Designing a minibinder against a stable fly lipid-recognition protein

The target is an MD-2-related lipid-recognition domain-containing protein from Stomoxys calcitrans.

Target sequence: MQQLTIFKTLLIFLFVIQENSCRQLKMKQLECLTYDPEYAKFDLCELDTSLRNNPTLSIAIRLLTIPVTNINLRVEFGLLGSSPPIIVLNNSWDGCAFLKSRKSNKVFGRLYRYIAPYTNLNHSCPINHDVIIKNLTVAEGGSALAMLGGEFVAKVYAASDGKTRISIKVTSSY

Starting binder, 63 residues: MSEFEELKRFVKSLIREYPSDSPNKEIARRLLRVLQENDFEDDEFMLEIFRKIAEELEENLKR

Here is the predicted structure of the unmutated complex.
């Protein structure tokens, strides 16, 4: 009797631990596009999935037209598992204004916090160097969204001087 | 009634209206579970995200 109760308690505990570990969003696909190769190119656009539970993302953007003095960022975030797909965010911000004052946009500020440790884009405009994201992981963030399950897509379009120059798309799943 | 409680009621109504095997019904059920198991009363960002999801689910139901 006592051994069976202990065994059931241990199984429940192990099940709860395993469920929490399996609810992380995992990046599955990365796509980098340039719409103006004379302005910017991707020297690196890589999703490393060799560690099953800790995919990492690395991006290197070569800027061919510097200084970059104005940036409009448009972020699209949505659910792919719905019919039709649900668009949760489709918003634009002034990227240079945000880099100057990170509290100028609460939504973008919260999103930027997740990428800030992995990027050299940590200062105000003008940007006179290539933009790097190195070994970005989201393994510890987004637990509430992960509980929804399914597939998520995030796409960022960066424009300068009134023209969209690049986009980056990440597909993740539970 | 707070925005958080109103959102939970709204999601419950969506669940009732979707067909049993719709993938959107399952998304709505998972959303309700997230809302019931966590306290988002003071999290404006997450409430806005979840509200947009629920509103899109409602719009998809009307199609």
């Amino acid at each position: 009797m006592q051994q069976l109760t202990i065994f059931k308690t241990l199984l429940i505990f192990l099940f709860v631990i395993q469920e929490n570990s399996c609810r992380q969003l995992k990046m599955k696909q990365l796509e980098c596009l340039t719409y103006d190769p004379e302005y910017a190119k991707f020297d690196l656009c890589e999703l490393d999935t060799s560690l099953r539970n800790n995919p990492t993302l690395s991006i290197a953007i070569r800027l061919l037209t510097i200084p970059v003095t104005n940036i409009n960022l448009r972020v699209e975030f949505g659910l792919l598992g719905s019919s039709p797909p649900i668009i949760v965010l489709n918003n634009s911000w002034d990227g240079c204004a945000f880099l100057k004052s990170r509290k100028s946009n609460k939504v973008f500020g919260r999103l930027y916090r997740y990428i800030a440790p992995y990027t050299n884009l940590n200062h105000s405009c003008p940007i006179n160097h290539d933009v790097i994201i190195k070994n970005l992981t989201v393994a510890e963030g987004g637990s509430a969204l992960a509980m929804l399950g399914g597939e998520f897509v995030a796409k960022v379009y960066a424009a300068s001087d009134g023209k969209t120059r690049i986009s980056i798309k990440v597909t993740s799943s539970y | 009634m707070s925005e958080f409680e109103e959102l939970k009621r709204f999601v419950k109504s969506l669940i009732r209206e979707y067909p049993s095997d719709s993938p959107n019904k399952e998304i709505a059920r998972r959303l309700l579970r997230v809302l019931q198991e966590n306290d988002f009363e003071d999290d404006e960002f997450m409430l806005e995200i979840f509200r947009k999801i629920a509103e899109e689910l409602e719009e998809n139901l009307k199609r």

The site spans a target loop (L80 to P85), its flanking strands, and helical patches around R110 and L148. All structures and outcomes here are computer predictions, untested by experiment. Each step mutates the working design, the best so far, and is compared with it. Residues are the binder's unless marked as the target's.

Problem. In helix 2, N24 touches target S82 and hydrogen-bonds to the target S83 backbone; in helix 3, E56 lies against target I86. N24H with E56I: keep or toss?

Solution. Toss; predicted binding worsens. No reliable pose emerges. Histidine may disrupt the loop hydrogen bond, but neither mutation is isolated.

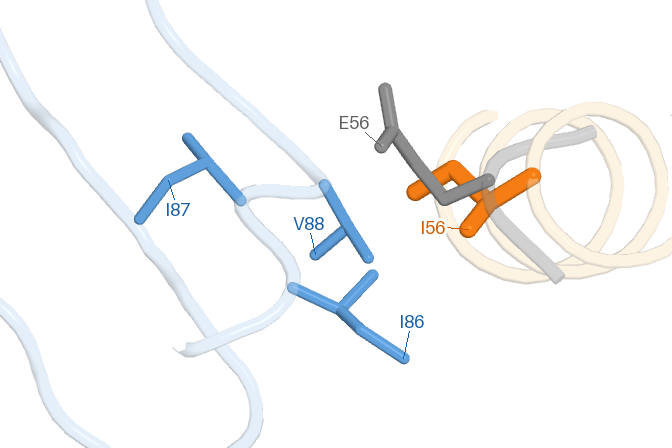
E56I near target I86, I87 and V88, with the old side chain gray, the new orange and the target blue. Each close-up shows one of several predicted models, with close polar atoms joined by dashes; the description keeps to bonds found in a majority of the models.

Problem. I53 in helix 3 contacts target L79 and V88, while terminal R63 grazes target P84. Is binding diminished by I53F with R63S?

Solution. No, it is predicted to be undiminished, about level, and the working design stands. F53 adds target I86 and L148; S63 has no lasting contact. This greasy patch apparently accommodates a ring without rewarding it.

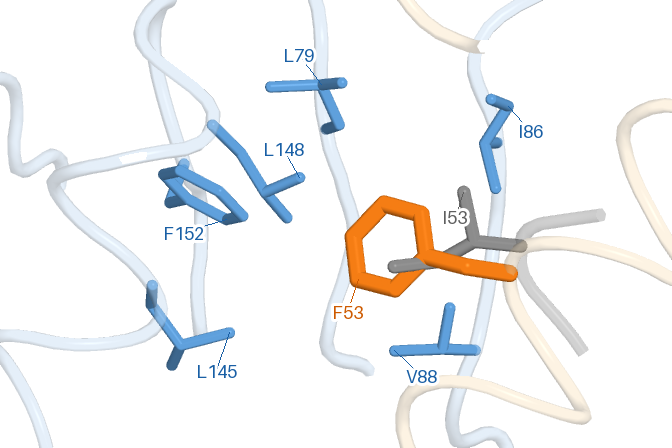
I53F among target L79, I86, V88 and L148.

Problem. For I53L alone, again beside target L79 and V88, which way does binding move?

Solution. Neither way in the model, so isoleucine stays. Leucine reaches the same residues as phenylalanine, while N60 loses its hydrogen bond to the target P84 backbone. More contacts need not mean a better design.

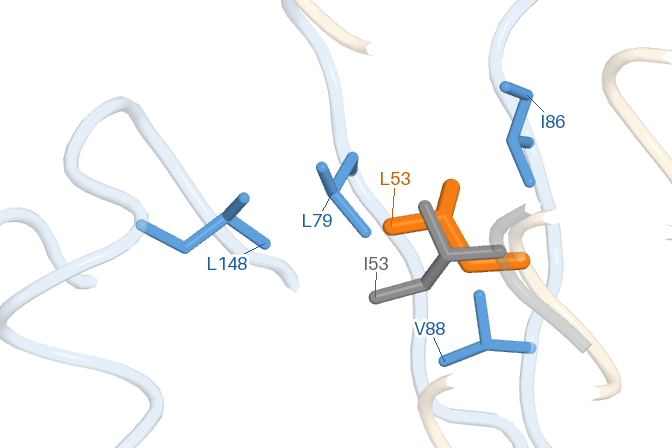
I53L among target L79, I86, V88 and L148.

Problem. Q36 in helix 2 has no consistent target contact. Q36E: keep or toss?

Solution. Either; predicted binding is essentially unaffected, and Q36 remains. The new charge also stays clear of the target, which probably explains the indifference.

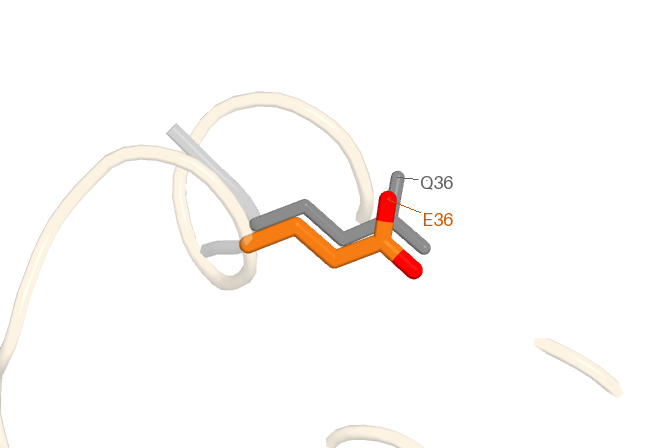
Q36E, with no target residue near enough to draw.

Problem. P23 in helix 2 brushes target G81. Does P23G diminish binding?

Solution. No, the prediction is about the same, and proline stays. Glycine loses that faint contact, which seems to contribute little here.

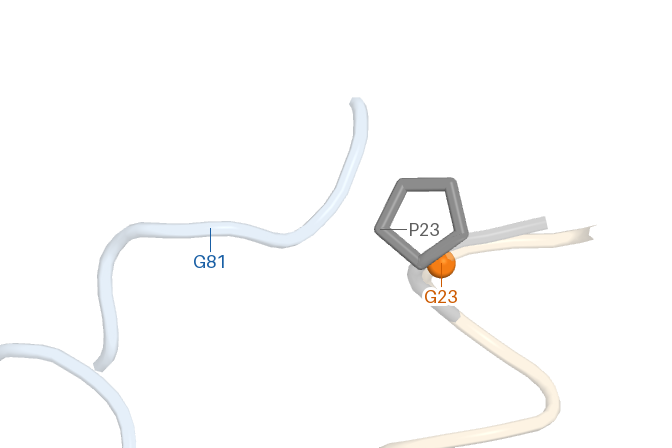
P23G beside target G81.

Problem. I53 rests on target L79 and V88, and R63 skims target P84. Give the direction of any binding change for I53N with R63V.

Solution. Downward: predicted binding deteriorates, with no dependable pose, and the pair is dropped. Since serine was tolerated at 63, the likelier cause is a polar amide among hydrophobic side chains at 53.

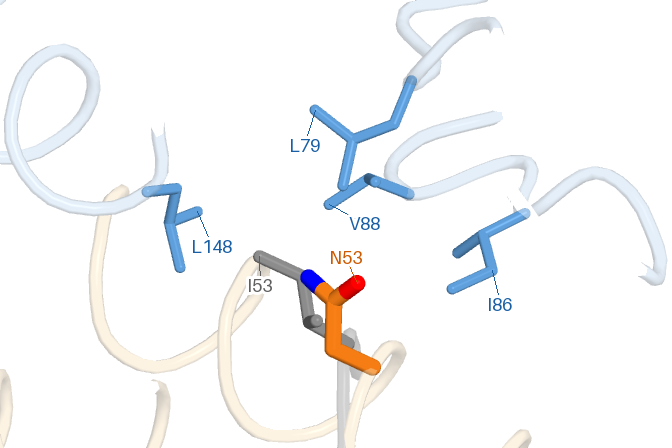
I53N among target L79, I86, V88 and L148.

Problem. L31 in helix 2 leans on target L148. L31V: keep or toss?

Solution. Either; modelled binding hardly changes, and leucine is retained. Valine still reaches target L148, so a smaller hydrophobe seems sufficient.

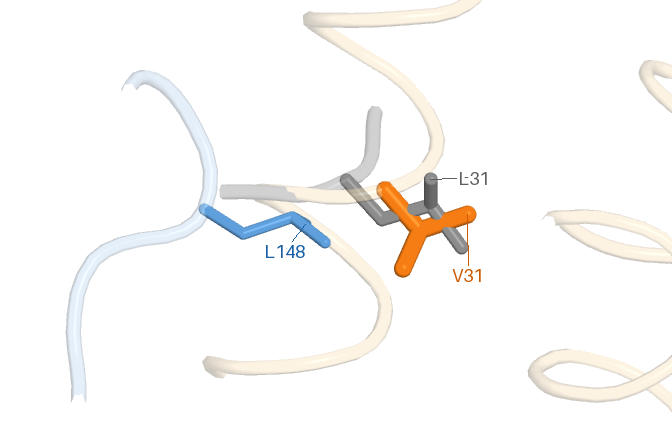
L31V beside target L148.

Problem. R30 in helix 2 and N60 in helix 3 touch target L148 and P84 respectively, each hydrogen-bonding to its partner's backbone. Is binding diminished by R30F with N60Y?

Solution. Yes, it is predicted to fall, so both are discarded. The model finds no convincing pose. Bulky rings probably cannot reproduce those backbone bonds, though either mutation could be responsible.

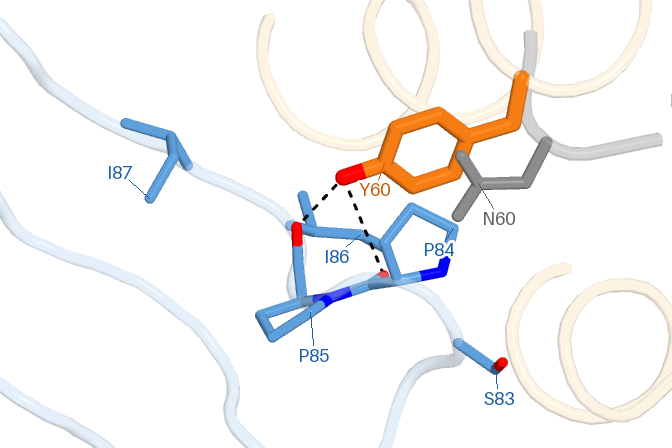
N60Y beside target S83 through I87.

Problem. R30 bonds to the target L148 backbone, loop residue D43 forms a salt bridge with target R110, L57 in helix 3 contacts target I86, and R63 grazes target P84. Which way does binding go with R30V, D43T, L57H and R63Q?

Solution. Downward in the prediction; the set is rejected. The pose is uncertain. Losing a hydrogen-bond donor, a charge pair and a hydrophobe together offers several possible causes.

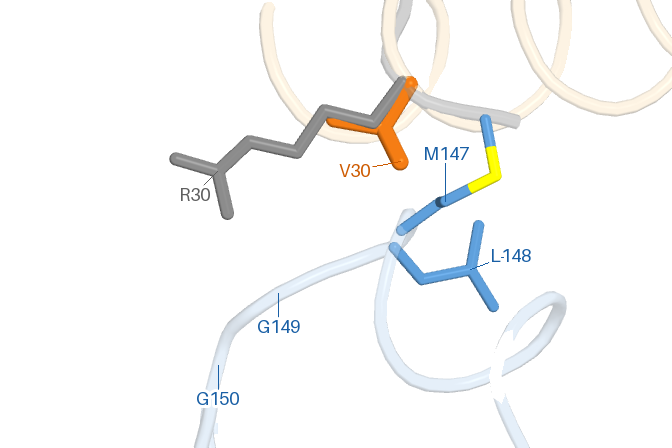
R30V, laid onto the earlier pose, near target M147 through G150.

Problem. Loop residue N38 only brushes target M147. N38M: keep or toss?

Solution. Keep; predicted binding improves. M38 also just brushes target M147. F50 gains target A144 as F40 loses it, and L31 loses target L148. Methionine may suit this nonpolar edge, but the contacts do not clearly explain the gain.

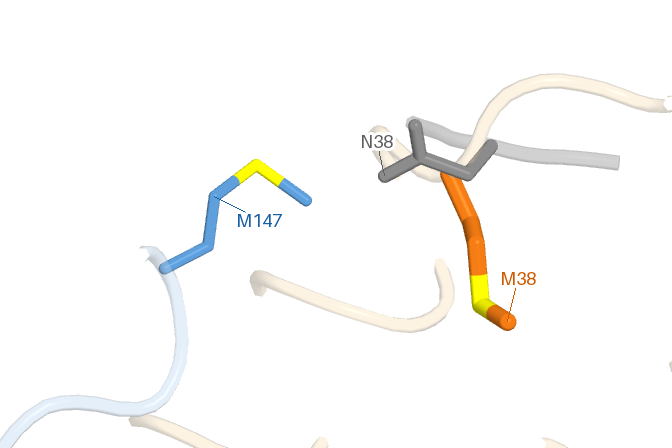
N38M beside target M147.

Problem. E26 in helix 2 has no regular target partner, and N60 bonds to the target P84 backbone. Do E26D and N60R diminish binding?

Solution. No; predicted binding is enhanced, and both carry forward. D26 remains out of contact. R60 hydrogen-bonds to target S82 and the backbones of target P84 and P85, while N24 switches its bond to target S82. Arginine's reach and multiple donors plausibly suit the loop, although it is not tested alone.

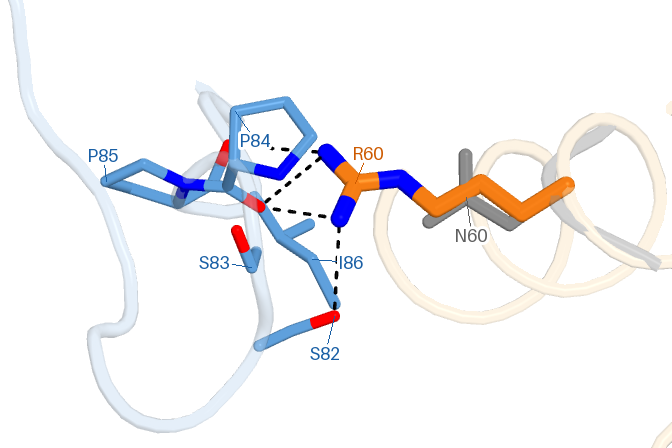
N60R near target S82 through I86, with the old binder laid onto the new pose.

Problem. In helix 3, I49 contacts target V88 and L89, and E56 contacts target I86. Give the direction of any binding change for I49L with E56I.

Solution. Upward: modelled binding improves, and both are adopted. L49 holds target V88, while I56 offers target I86 a hydrocarbon partner instead of an acid, a plausible advantage. This casts suspicion on N24H in the first step, though the background differs.

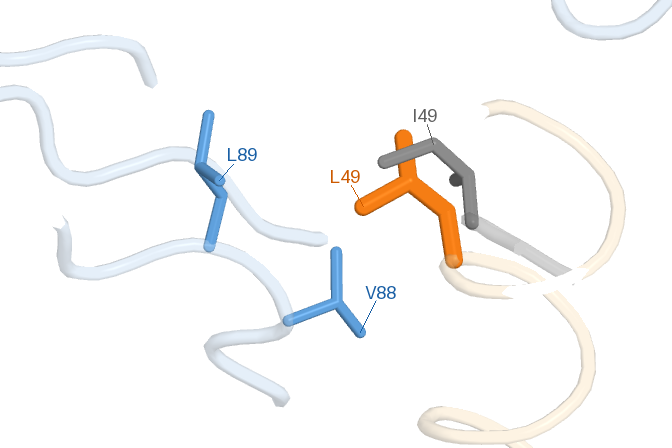
I49L beside target V88 and L89.

Problem. P23 still brushes target G81. P23G on the present working design: keep or toss?

Solution. Toss; predicted binding worsens. Glycine skims target G81 and S82, and N24 loses its bond to target S82. Proline's rigidity may support that bond, which was absent when this mutation was neutral.

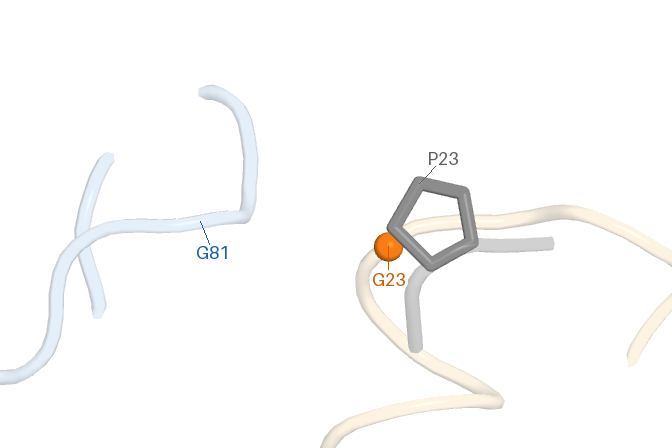
P23G next to target G81.

Problem. In helix 2, I27 contacts target L79 and I86, and R33 hydrogen-bonds to the target M147 backbone. Is binding diminished by I27V with R33Y?

Solution. Yes, sharply in the prediction, and both are dropped. V27 touches target S82 instead, Y33 meets target M147 without the bond, and N24 and R60 both lose their bonds to target S82. Shortening residue 27 may unsettle the loop, but R33Y could also be responsible.

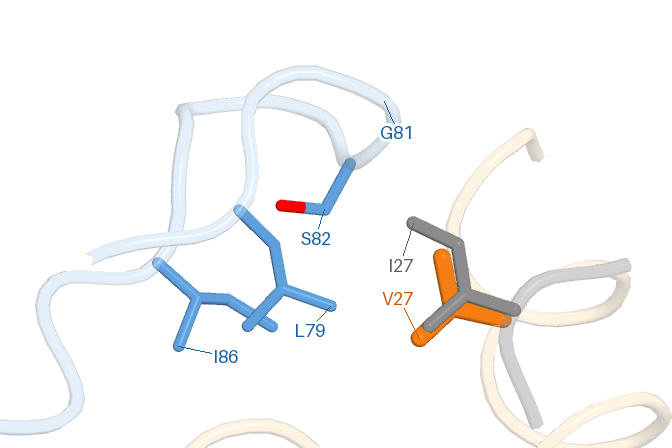
I27V among target L79, G81, S82 and I86.

Problem. R30 bonds to the backbones of target L148 and G149. E37 in helix 2, L49 and L57 touch target M147, V88 and I86 respectively. Which way does binding go with R30V, E37L, L49M and L57M?

Solution. Steeply downward in the model, with no trustworthy pose; none is kept. Every variant lacking R30 has fared worse, suggesting its backbone bonds matter, but each carries other mutations.

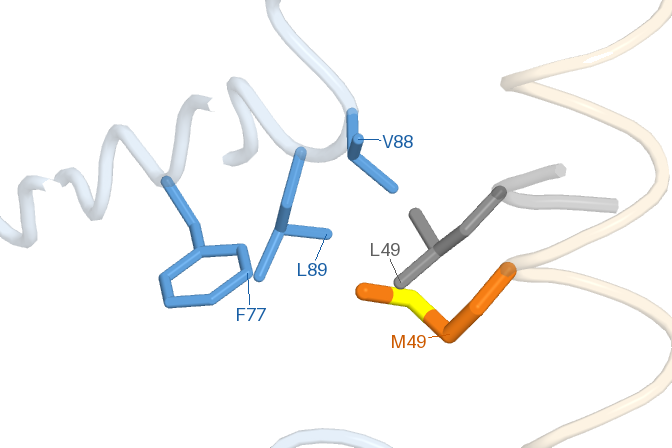
L49M near target F77, V88 and L89.

Problem. E37 touches target M147 and I53 touches target V88; D39 in the loop and E48 in helix 3 lack steady target partners. E37V, D39N, E48N and I53A: keep or toss?

Solution. Keep all four; predicted binding improves. V37 contacts target V16 and M147, both asparagines stay clear, and A53 only skims target L79, I86 and V88. Nonpolar packing at 37 or the removal of three negative charges may help. Bulk at 53 appears dispensable.

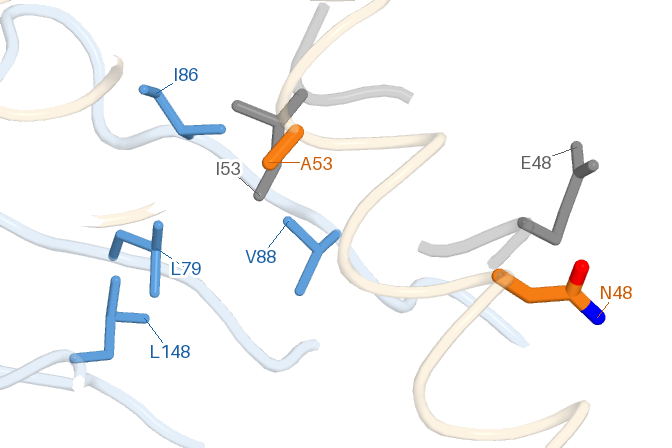
I53A and E48N, with target L79, I86, V88 and L148.

Problem. L49 now sits against target V88 and L89. Does L49N diminish binding?

Solution. Yes, predicted binding drops greatly, so leucine stays. Asparagine retains target L89 and bonds to the target N90 backbone, but the pose shifts: L31, V34 and F40 lose target L148, M147 and A144 respectively. One hydrogen bond apparently cannot replace hydrophobic packing on this strand.

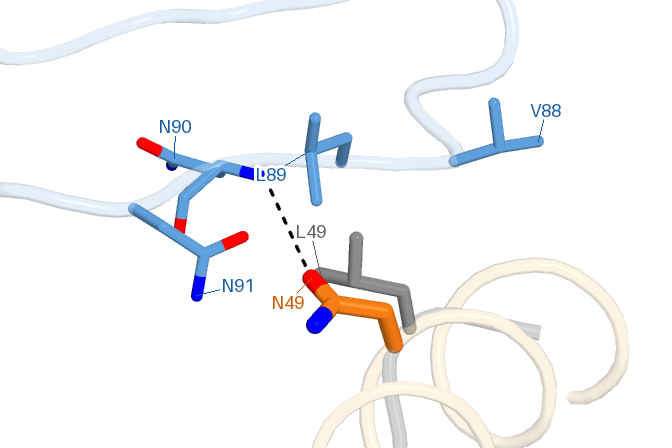
L49N near target V88 through N91, with the old binder laid onto the new pose.

The best design comes from step 16 and carries E26D, E37V, N38M, D39N, E48N, I49L, I53A, E56I and N60R. It is predicted to bind far better than the start, with a confidently modelled interface.

Final sequence: MSEFEELKRFVKSLIREYPSDSPNKDIARRLLRVLQVMNFEDDEFMLNLFRKAAEILEERLKR

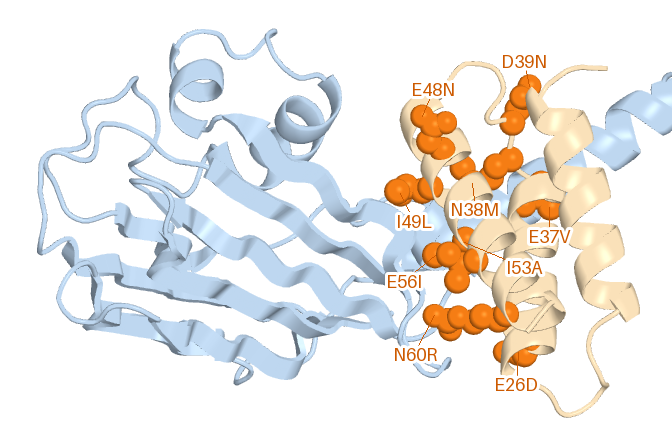
The final complex, with the target pale blue, the binder pale orange and side chains that differ from the start as orange spheres.

The predictions favor hydrophobic side chains on two patches: L49, I56 and L57 along target I86 to L89, and L31, V34, V37, M38 and F40 against target A144, M147 and L148. Position 53 accepts nonpolar residues of varied size. Polar groups belong at the edges: N24 and R60 bonding to the target's S82 to P85 loop, R30 to the backbone of target L148 and G149, and D43 pairing with target R110 beside the packing of F45.

They disfavor asparagine at 49 and, once N24 bonds to target S82, glycine at 23. On the weaker evidence of combined mutations, they also argue against a polar residue at 53, replacing N24 or R30, and changing I27 and R33 together.